The starting design was a 90-residue helical minibinder set against a cytotoxin from Planococcaceae, or possibly one domain of it. All structures and outcomes here are computed predictions, with no affinity measurements to back them.

Target sequence: MFELEITNKFKKSYKKFHKNEQKAVSEALKLLATAPPFQPSLRTKRIEGTKSTFEATPNINIRISWEYSQTAEQTLILRNCGHHHDLLRNP

Starting binder: QYDEEDYEIEEAISDENTSNEDFAFLVRRRLRRQLYADYARLVAAGAGDDTYSPAGHSLAQLRRVLRRIAQSPEEEAADDERFRRILRAR

Here is the predicted structure of the unmutated complex.
């Protein structure tokens, strides 16, 4: 299982979500930490305009931006979460 | 349906004063509990190895994940104590 490193931006965005949205993010984190790149339901893809930032899709409205840690083994950095358009403007 | 610990985890996660380190610990603790719950549901339903949960794990995947994240009794006790310290500090 990957370790999850949480940024201030991710934490702030997560806390602004309603409870049902937080639940959707939590379900996606469960998959992301255990089988991230090949899990079809996450619809993982690299975010355009970035070298190494990826998005995961908890549901039709929500996105999570993340990257592999360059310094810590088996660690994902959770950069942000938000509604689809908002996330793409601030990955 | 909800365990009392699940409610306590959610309250601590929502606390504005929770540090990033404690937030990450709480998210991991919740994730671990959810994985065990998903496994128990599939077993109770009599699922085969290739049957997927609504969360997207198969029974086979959950077995492998749970084996990899298994904690010794000492590790569990340390995590429980850390959790209790977070709750007391609120």
């Amino acid at each position: 299982m990957f370790e999850l490193e949480i940024t201030n931006k991710f934490k702030k965005s997560y806390k602004k979500f309603h409870k049902n949205e937080q639940k959707a993010v939590s379900e996606a984190l469960k998959l992301l930490a255990t089988a991230p790149p090949f899990q079809p339901s996450l619809r993982t893809k690299r975010i355009e305009g970035t070298k190494s930032t990826f998005e995961a899709t908890p549901n039709i409205n929500i996105r999570i931006s993340w990257e592999y840690s360059q310094t810590a083994e088996q660690t994902l950095i959770l950069r942000n979460c938000g509604h689809h358009h908002d996330l793409l403007r601030n990955p | 349906q909800y365990d009392e610990e699940d409610y306590e985890i959610e309250e601590a996660i929502s606390d504005e004063n929770t540090s990033n380190e404690d937030f990450a610990f709480l998210v991991r603790r919740r994730l671990r509990r959810q994985l065990y719950a998903d496994y128990a549901r599939l077993v109770a339903a009599g699922a085969g190895d290739d049957t997927y949960s609504p969360a997207g794990h198969s029974l086979a995947q959950l077995r492998r994940v749970l084996r990899r994240i298994a904690q010794s009794p000492e590790e569990e006790a340390a995590d429980d104590e850390r959790f209790r310290r977070i709750l007391r500090a609120r």

The binder's second helix made most of the contacts. Its F23 lay against target I6, K11, Y14 and K15, while its L31 and L35 covered target L29, K30 and T34. Salt bridges joined binder R28 to target E3 and binder D38 to target K30. The first helix and the loops added hydrogen bonds, and the third helix rested on target T34 and M1. This design served as the first reference, the best design so far, on which each step was built and judged.

Step 1, A24L/R30H, was inferior by the score. In the second helix, binder A24 had rested on target I6, and binder R30 had hydrogen-bonded to target Y14 and S26. The variant could not be placed reliably. Leucine may have crowded a spot suited to alanine, but neither replacement was tested alone.

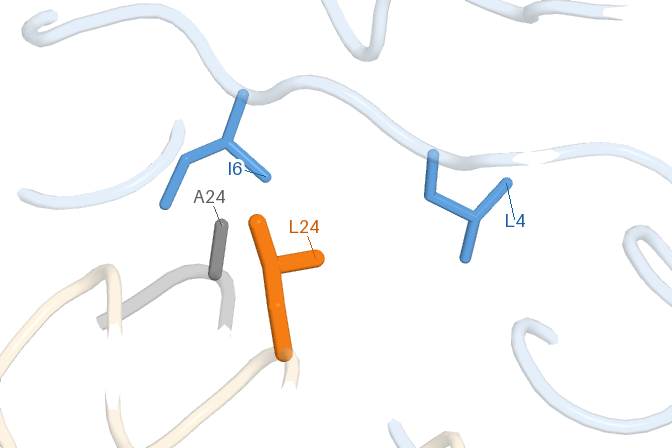
A24L beside target L4 and I6, with the old side chain gray, the new one orange and target residues blue. These views use one predicted model apiece and draw its polar contacts as dashes; the text goes by what most predictions agree on, which may be fewer bonds.

Step 2 made R28V, which was predicted to diminish binding. The arginine had reached from the second helix to form the salt bridge with target E3. Valine is short and uncharged, so the loss of that pairing may explain why no dependable pose emerged.

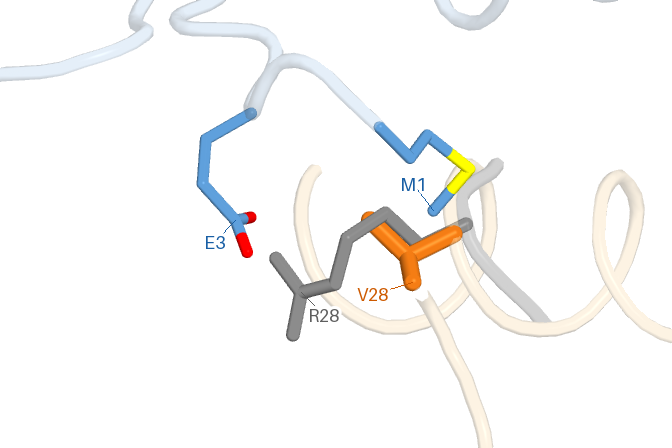
R28V with target M1 and E3.

In step 3, S14A/Q61Y was expected to hurt. Alanine removed the first-helix hydroxyl that had bonded to target K19, and tyrosine put a large ring in the third helix, where glutamine had only grazed target Q39. The variant's placement was uncertain, and either change could have been responsible.

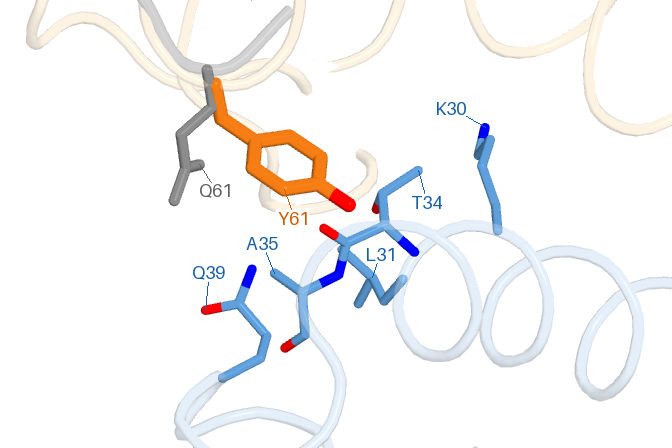
Q61Y with target K30, L31, T34, A35 and Q39.

F23L/L31Y, in step 4, came out inferior by the score. Both sites lay on the hydrophobic face of the second helix. Leucine offered less surface to the patch around target I6 and Y14, while tyrosine brought bulk and a hydroxyl to a site that had met target L29 and K30. No trustworthy pose was available to show which mattered more.

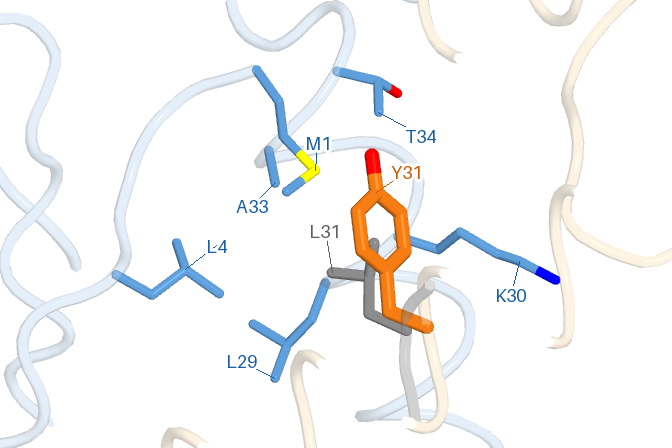
L31Y with target M1, L4, L29, K30, A33 and T34.

Step 5, R30N, left predicted binding about the same, and the reference stayed. The shorter asparagine gave up arginine's hydrogen bonds to target Y14 and S26 and only brushed the latter. Those bonds apparently added little, as is common for polar groups that water can satisfy equally well.

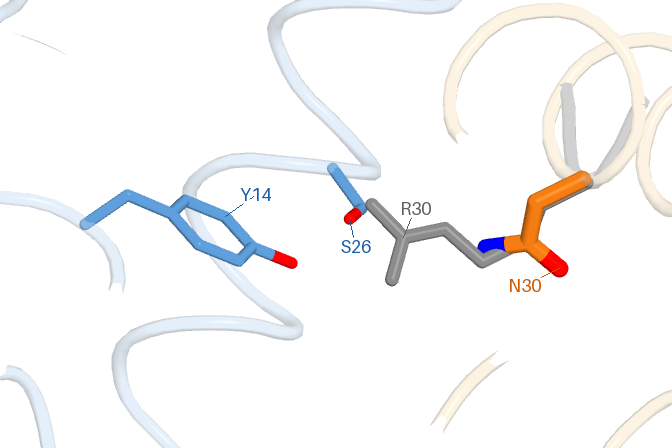
R30N near target Y14 and S26.

The replacement in step 6, D38T, was expected to hurt. It removed the second-helix carboxylate paired with target K30, and the binder no longer had a well-defined position. A negative charge seemed useful beside this lysine, and threonine could not supply one.

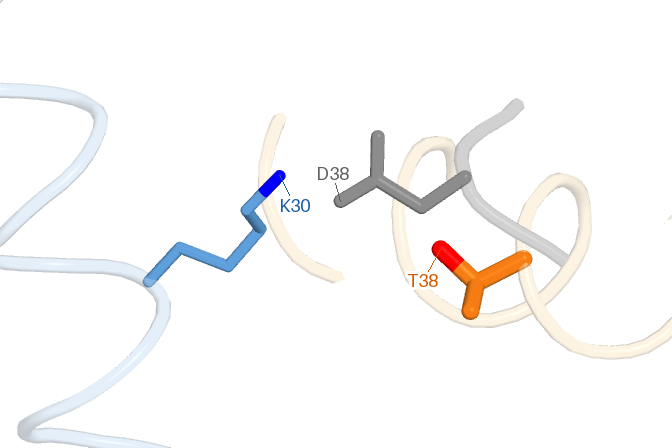
D38T and target K30.

Step 7 tried Q34T and was predicted to diminish binding. Glutamine had hydrogen-bonded to target S26 and lain along target K30, whereas the variant had no reliable pose. Threonine probably lacked the reach for these contacts, and its branching next to the backbone may have suited the second helix poorly.

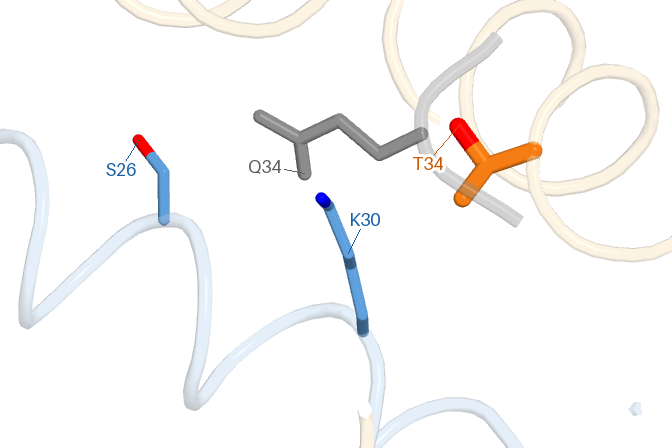
Q34T with target S26 and K30.

Step 8, I13M/V65I, was superior by the score and became the reference. In the first helix, isoleucine had only skimmed target Y14 and K15, but methionine settled against target I6, F10, Y14, S26 and L29. In the third helix, I65 did not keep valine's contact with target T34. A flexible side chain reaching a largely hydrophobic patch was a plausible source of the gain, although the two replacements were not separated.

The binder also shifted. Its Y2 met target K23, and its D6 formed a salt bridge with target K30 while approaching the like-charged target E27. Hydrogen bonds were lost from the binder's D15 backbone to target K15, and from binder N20 to target N8 and K11.

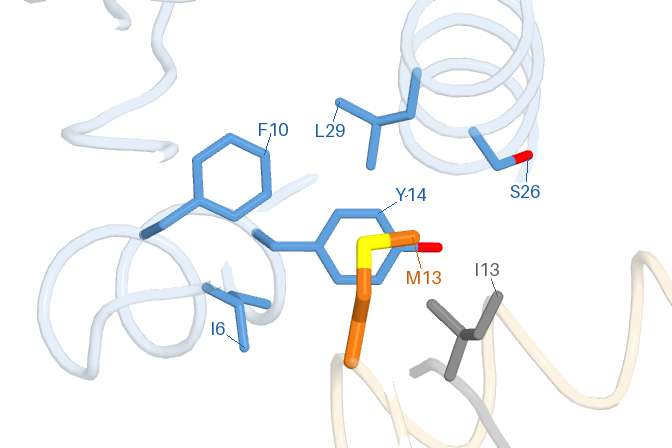
I13M with target I6, F10, Y14, S26 and L29.

In step 9, N20D was predicted to diminish binding sharply. In the shifted reference, this asparagine at the start of the second helix had touched target I6 and hydrogen-bonded to its backbone. Aspartate is similar in size, but it is charged and cannot donate a hydrogen bond. Either difference could explain the lack of a credible pose.

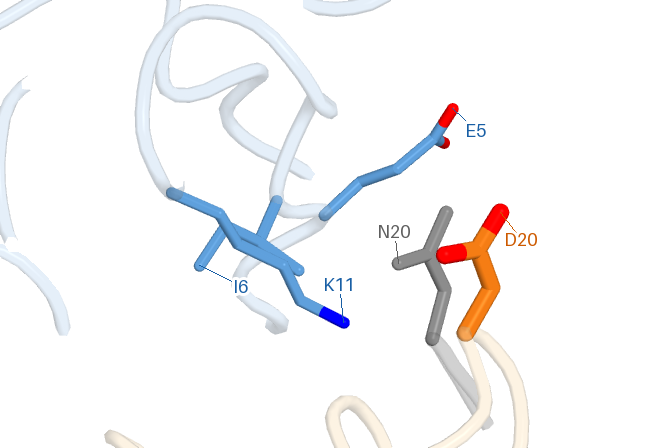
N20D with target E5, I6 and K11.

Step 10 combined D6S/R68M and was inferior by the score. Serine lost both the salt bridge to target K30 and the repulsion from target E27, while methionine in the third helix lost arginine's faint contact with target M1. The binder moved, restoring the original hydrogen bonds of its D15 and N20. However, binder M13 left target I6 and S26, and binder E10 lost a hydrogen bond to target S26. The losses presumably outweighed the gains.

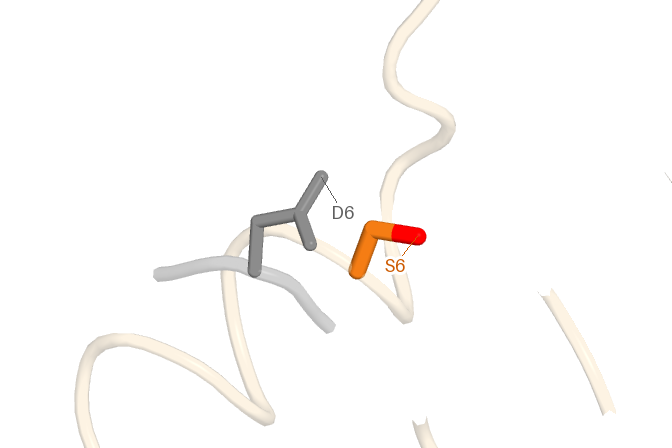
D6S, with no target residue close enough to be drawn.

M13D/F23Y, step 11, was expected to hurt badly. Aspartate put a charge where methionine had met the patch around target F10 and L29, which would probably be costly to bury. Tyrosine added a hydroxyl to a ring that had been lying on target I6 and L78. The complex could not be modelled with confidence, and the share of each replacement remained unknown.

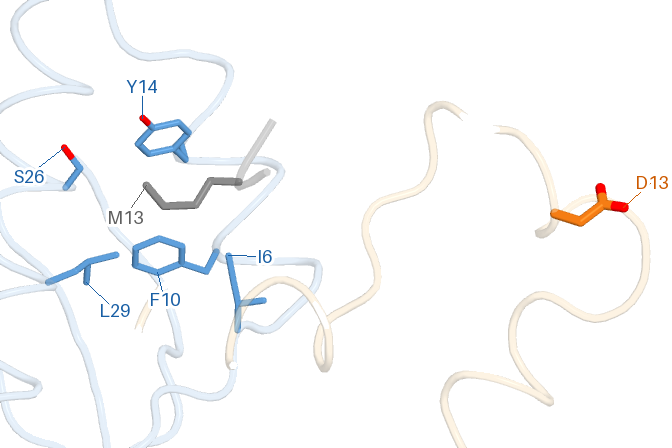
M13D with target I6, F10, Y14, S26 and L29.

Step 12, M13R/H57L, was far inferior by the score. Arginine brought a positive charge to the same patch, and leucine replaced a loop histidine that had leaned on target T34. No settled pose resulted. Together with step 11, this suggested that binder position 13 disfavored either charge, though both steps carried a second change.

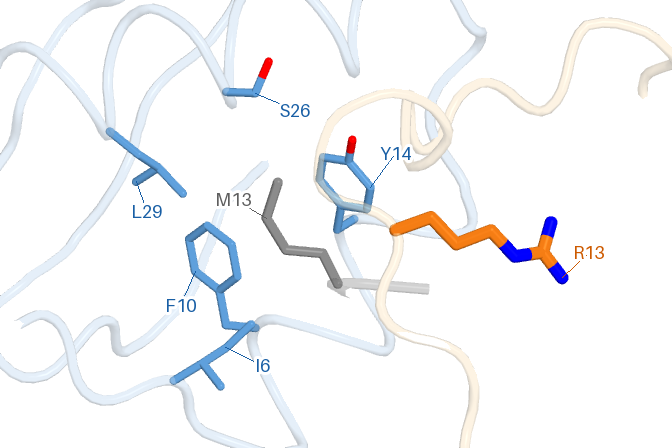
M13R with target I6, F10, Y14, S26 and L29.

In step 13, S14Q/R30A was expected neither to help nor to hurt, and it was not kept. Serine had rested on target K15, whereas glutamine made only glancing contact with target Y14, K15 and Q22. Alanine removed a positive charge near target K30. Elsewhere, binder I65 reached target T34, but binder Y2 left target K23 and binder M13 left target S26 and L29. These effects may have cancelled.

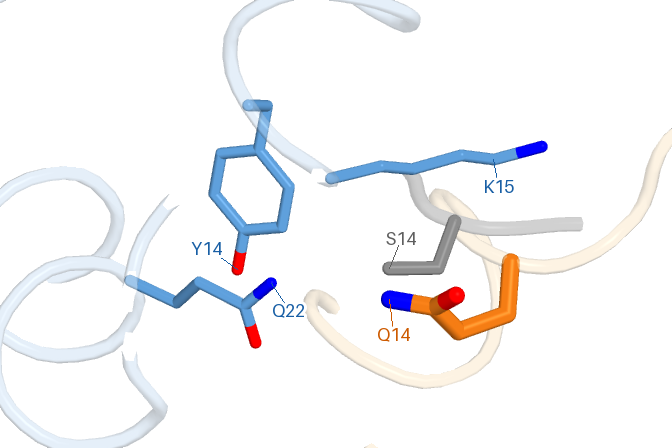
S14Q near target Y14, K15 and Q22.

Step 14 made Q34M/R68E, which was predicted to boost binding greatly and became the reference. Glutamine's hydrogen bond to target K30 gave way to methionine lying across target S26, E27 and K30. Lysine and glutamate have nonpolar stems beneath their charged tips, so a flexible hydrophobic residue can suit such a surface. Binder position 68 only grazed target M1 before and after, though a negative charge may have suited this lysine-rich target. Neither replacement could be credited alone.

The pose moved again. Binder F23 gained target F10, and the hydrogen bonds from binder D15 to target K15 and from binder N20 to target K11 returned. Binder Y2 and D6 lost the contacts they had acquired in step 8.

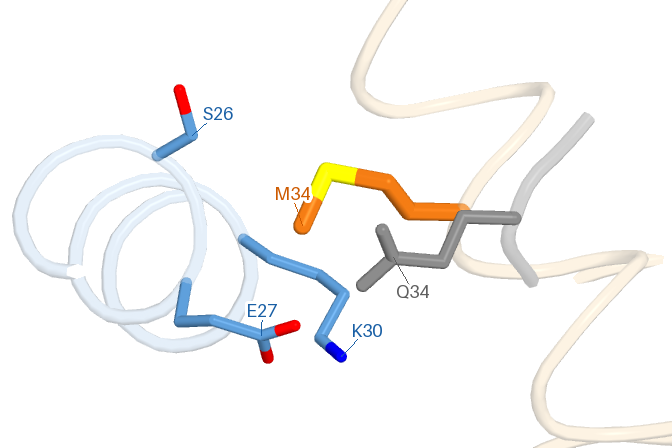
Q34M with target S26, E27 and K30.

A55G, in step 15, was expected to help and was carried forward. The loop alanine had made only marginal contact with target E27, K30 and L31. With glycine, the backbone hydrogen-bonded to target K30, and binder L31 also gained contact with target M1. Glycine's wider range of backbone angles probably let the loop turn toward the lysine.

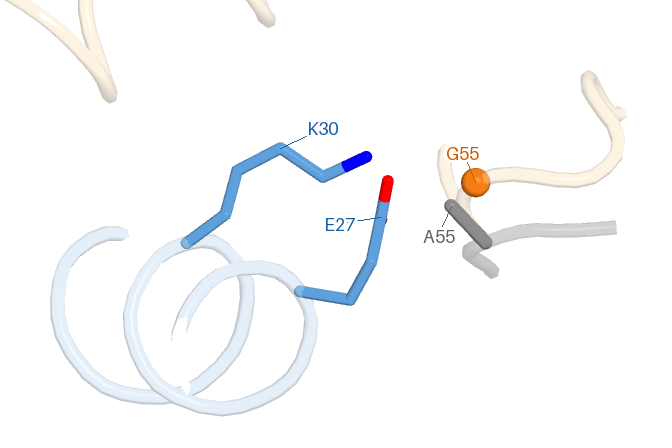
A55G near target E27 and K30.

Step 16, E16S, was about level by the score and was not retained. Both glutamate and serine made only slight contact with target K15 from the loop after the first helix. The charge there seemed to matter little, despite the neighboring lysine.

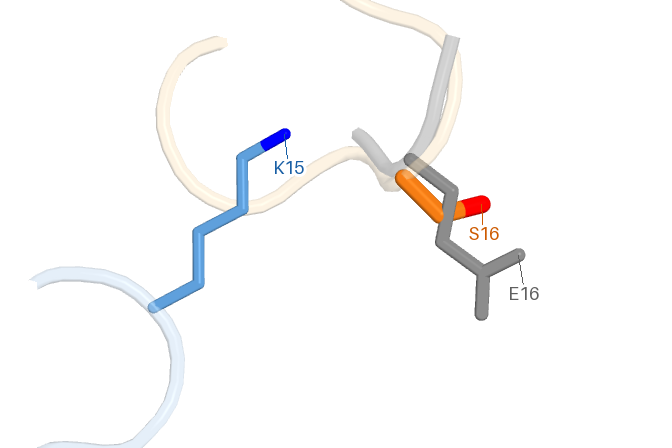
E16S and target K15.

With F23V, step 17 was predicted to diminish binding severely. Phenylalanine had spanned target I6, F10, K11, Y14 and K15, and of these valine reached only I6 and K11. The backbone hydrogen bonds of binder D15 and G55 disappeared, as did the contact of binder A24 with target I6. New contacts from the first helix to target Q22, F10 and K15 did not compensate. This single replacement suggested that the large ring both filled the patch and held the surrounding interface in register.

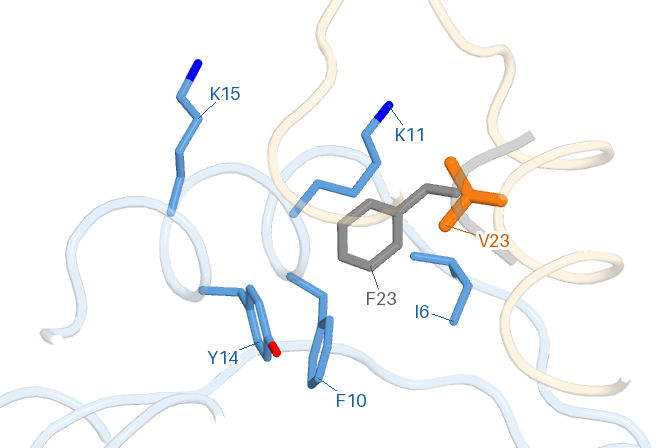
F23V with target I6, F10, K11, Y14 and K15.

Step 18 introduced G48S/H57R and was inferior by the score. Binder loop position 48 had no lasting target contact with either residue. Arginine kept histidine's hydrogen bond to target T34, added one to the backbone of target L31 and lay against target T34 and A35. However, histidine's contact with target K30 was lost, along with the bond from binder G55 to that lysine. Losing hold of target K30 may have been the cost, though serine could also have strained the loop.

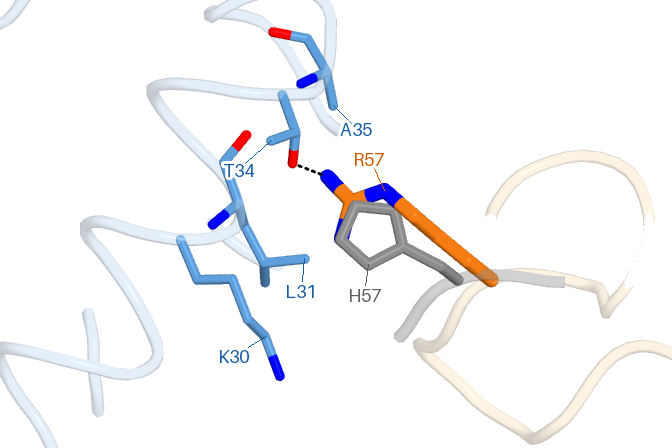
H57R with target K30, L31, T34 and A35.

In step 19, N20Q/F23D was expected to hurt greatly. Glutamine lengthened a side chain that had hydrogen-bonded to target K11, and aspartate replaced the ring covering target I6, F10 and Y14 with a small charged group. No reliable pose was found. Given step 17, losing the ring was the likelier cause, although the pair was not separated.

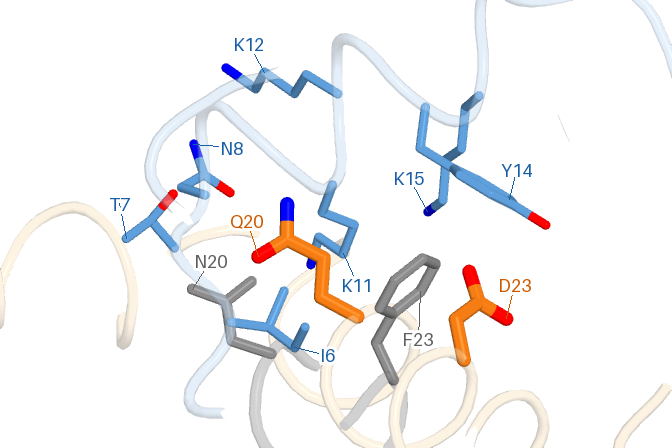
N20Q/F23D with target I6, T7, N8, K11, K12, Y14 and K15.

The best design overall was the reference set in step 15. It carried I13M/Q34M/A55G/V65I/R68E, was far superior to the start by the score and had a confidently predicted interface. In that model, binder M13 rested on target Y14 alone, binder I65 met target T34, and binder E68 hydrogen-bonded to the backbone of target M1.

Final binder: QYDEEDYEIEEAMSDENTSNEDFAFLVRRRLRRMLYADYARLVAAGAGDDTYSPGGHSLAQLRRILREIAQSPEEEAADDERFRRILRAR

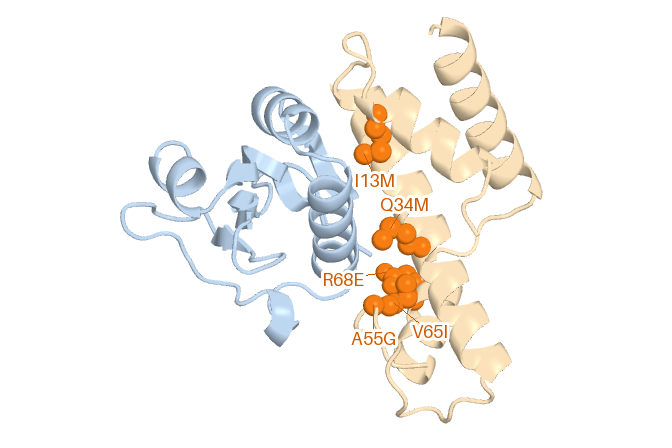
The whole final complex, with the target pale blue, the binder pale orange and side chains that differ from the start as orange spheres.

The predictions favored a binder whose second helix laid a large hydrophobic ring, F23, on the patch around target I6, F10 and Y14, and set nonpolar L31, M34 and L35 around target K30. They also favored complementary charges, with binder R28 facing target E3 and binder D38 facing target K30. The preferred binder loop held that same lysine through G55 and H57. A neutral amide suited binder position 20, while binder M13, I65 and E68, like M34, were favored only as members of pairs. Binder positions 16 and 30 tolerated some change. The replacements to avoid were those that shrank binder position 23, removed either salt bridge, put threonine at 34 or aspartate at 20 and, on the evidence of paired changes, placed a charge at 13 or 23.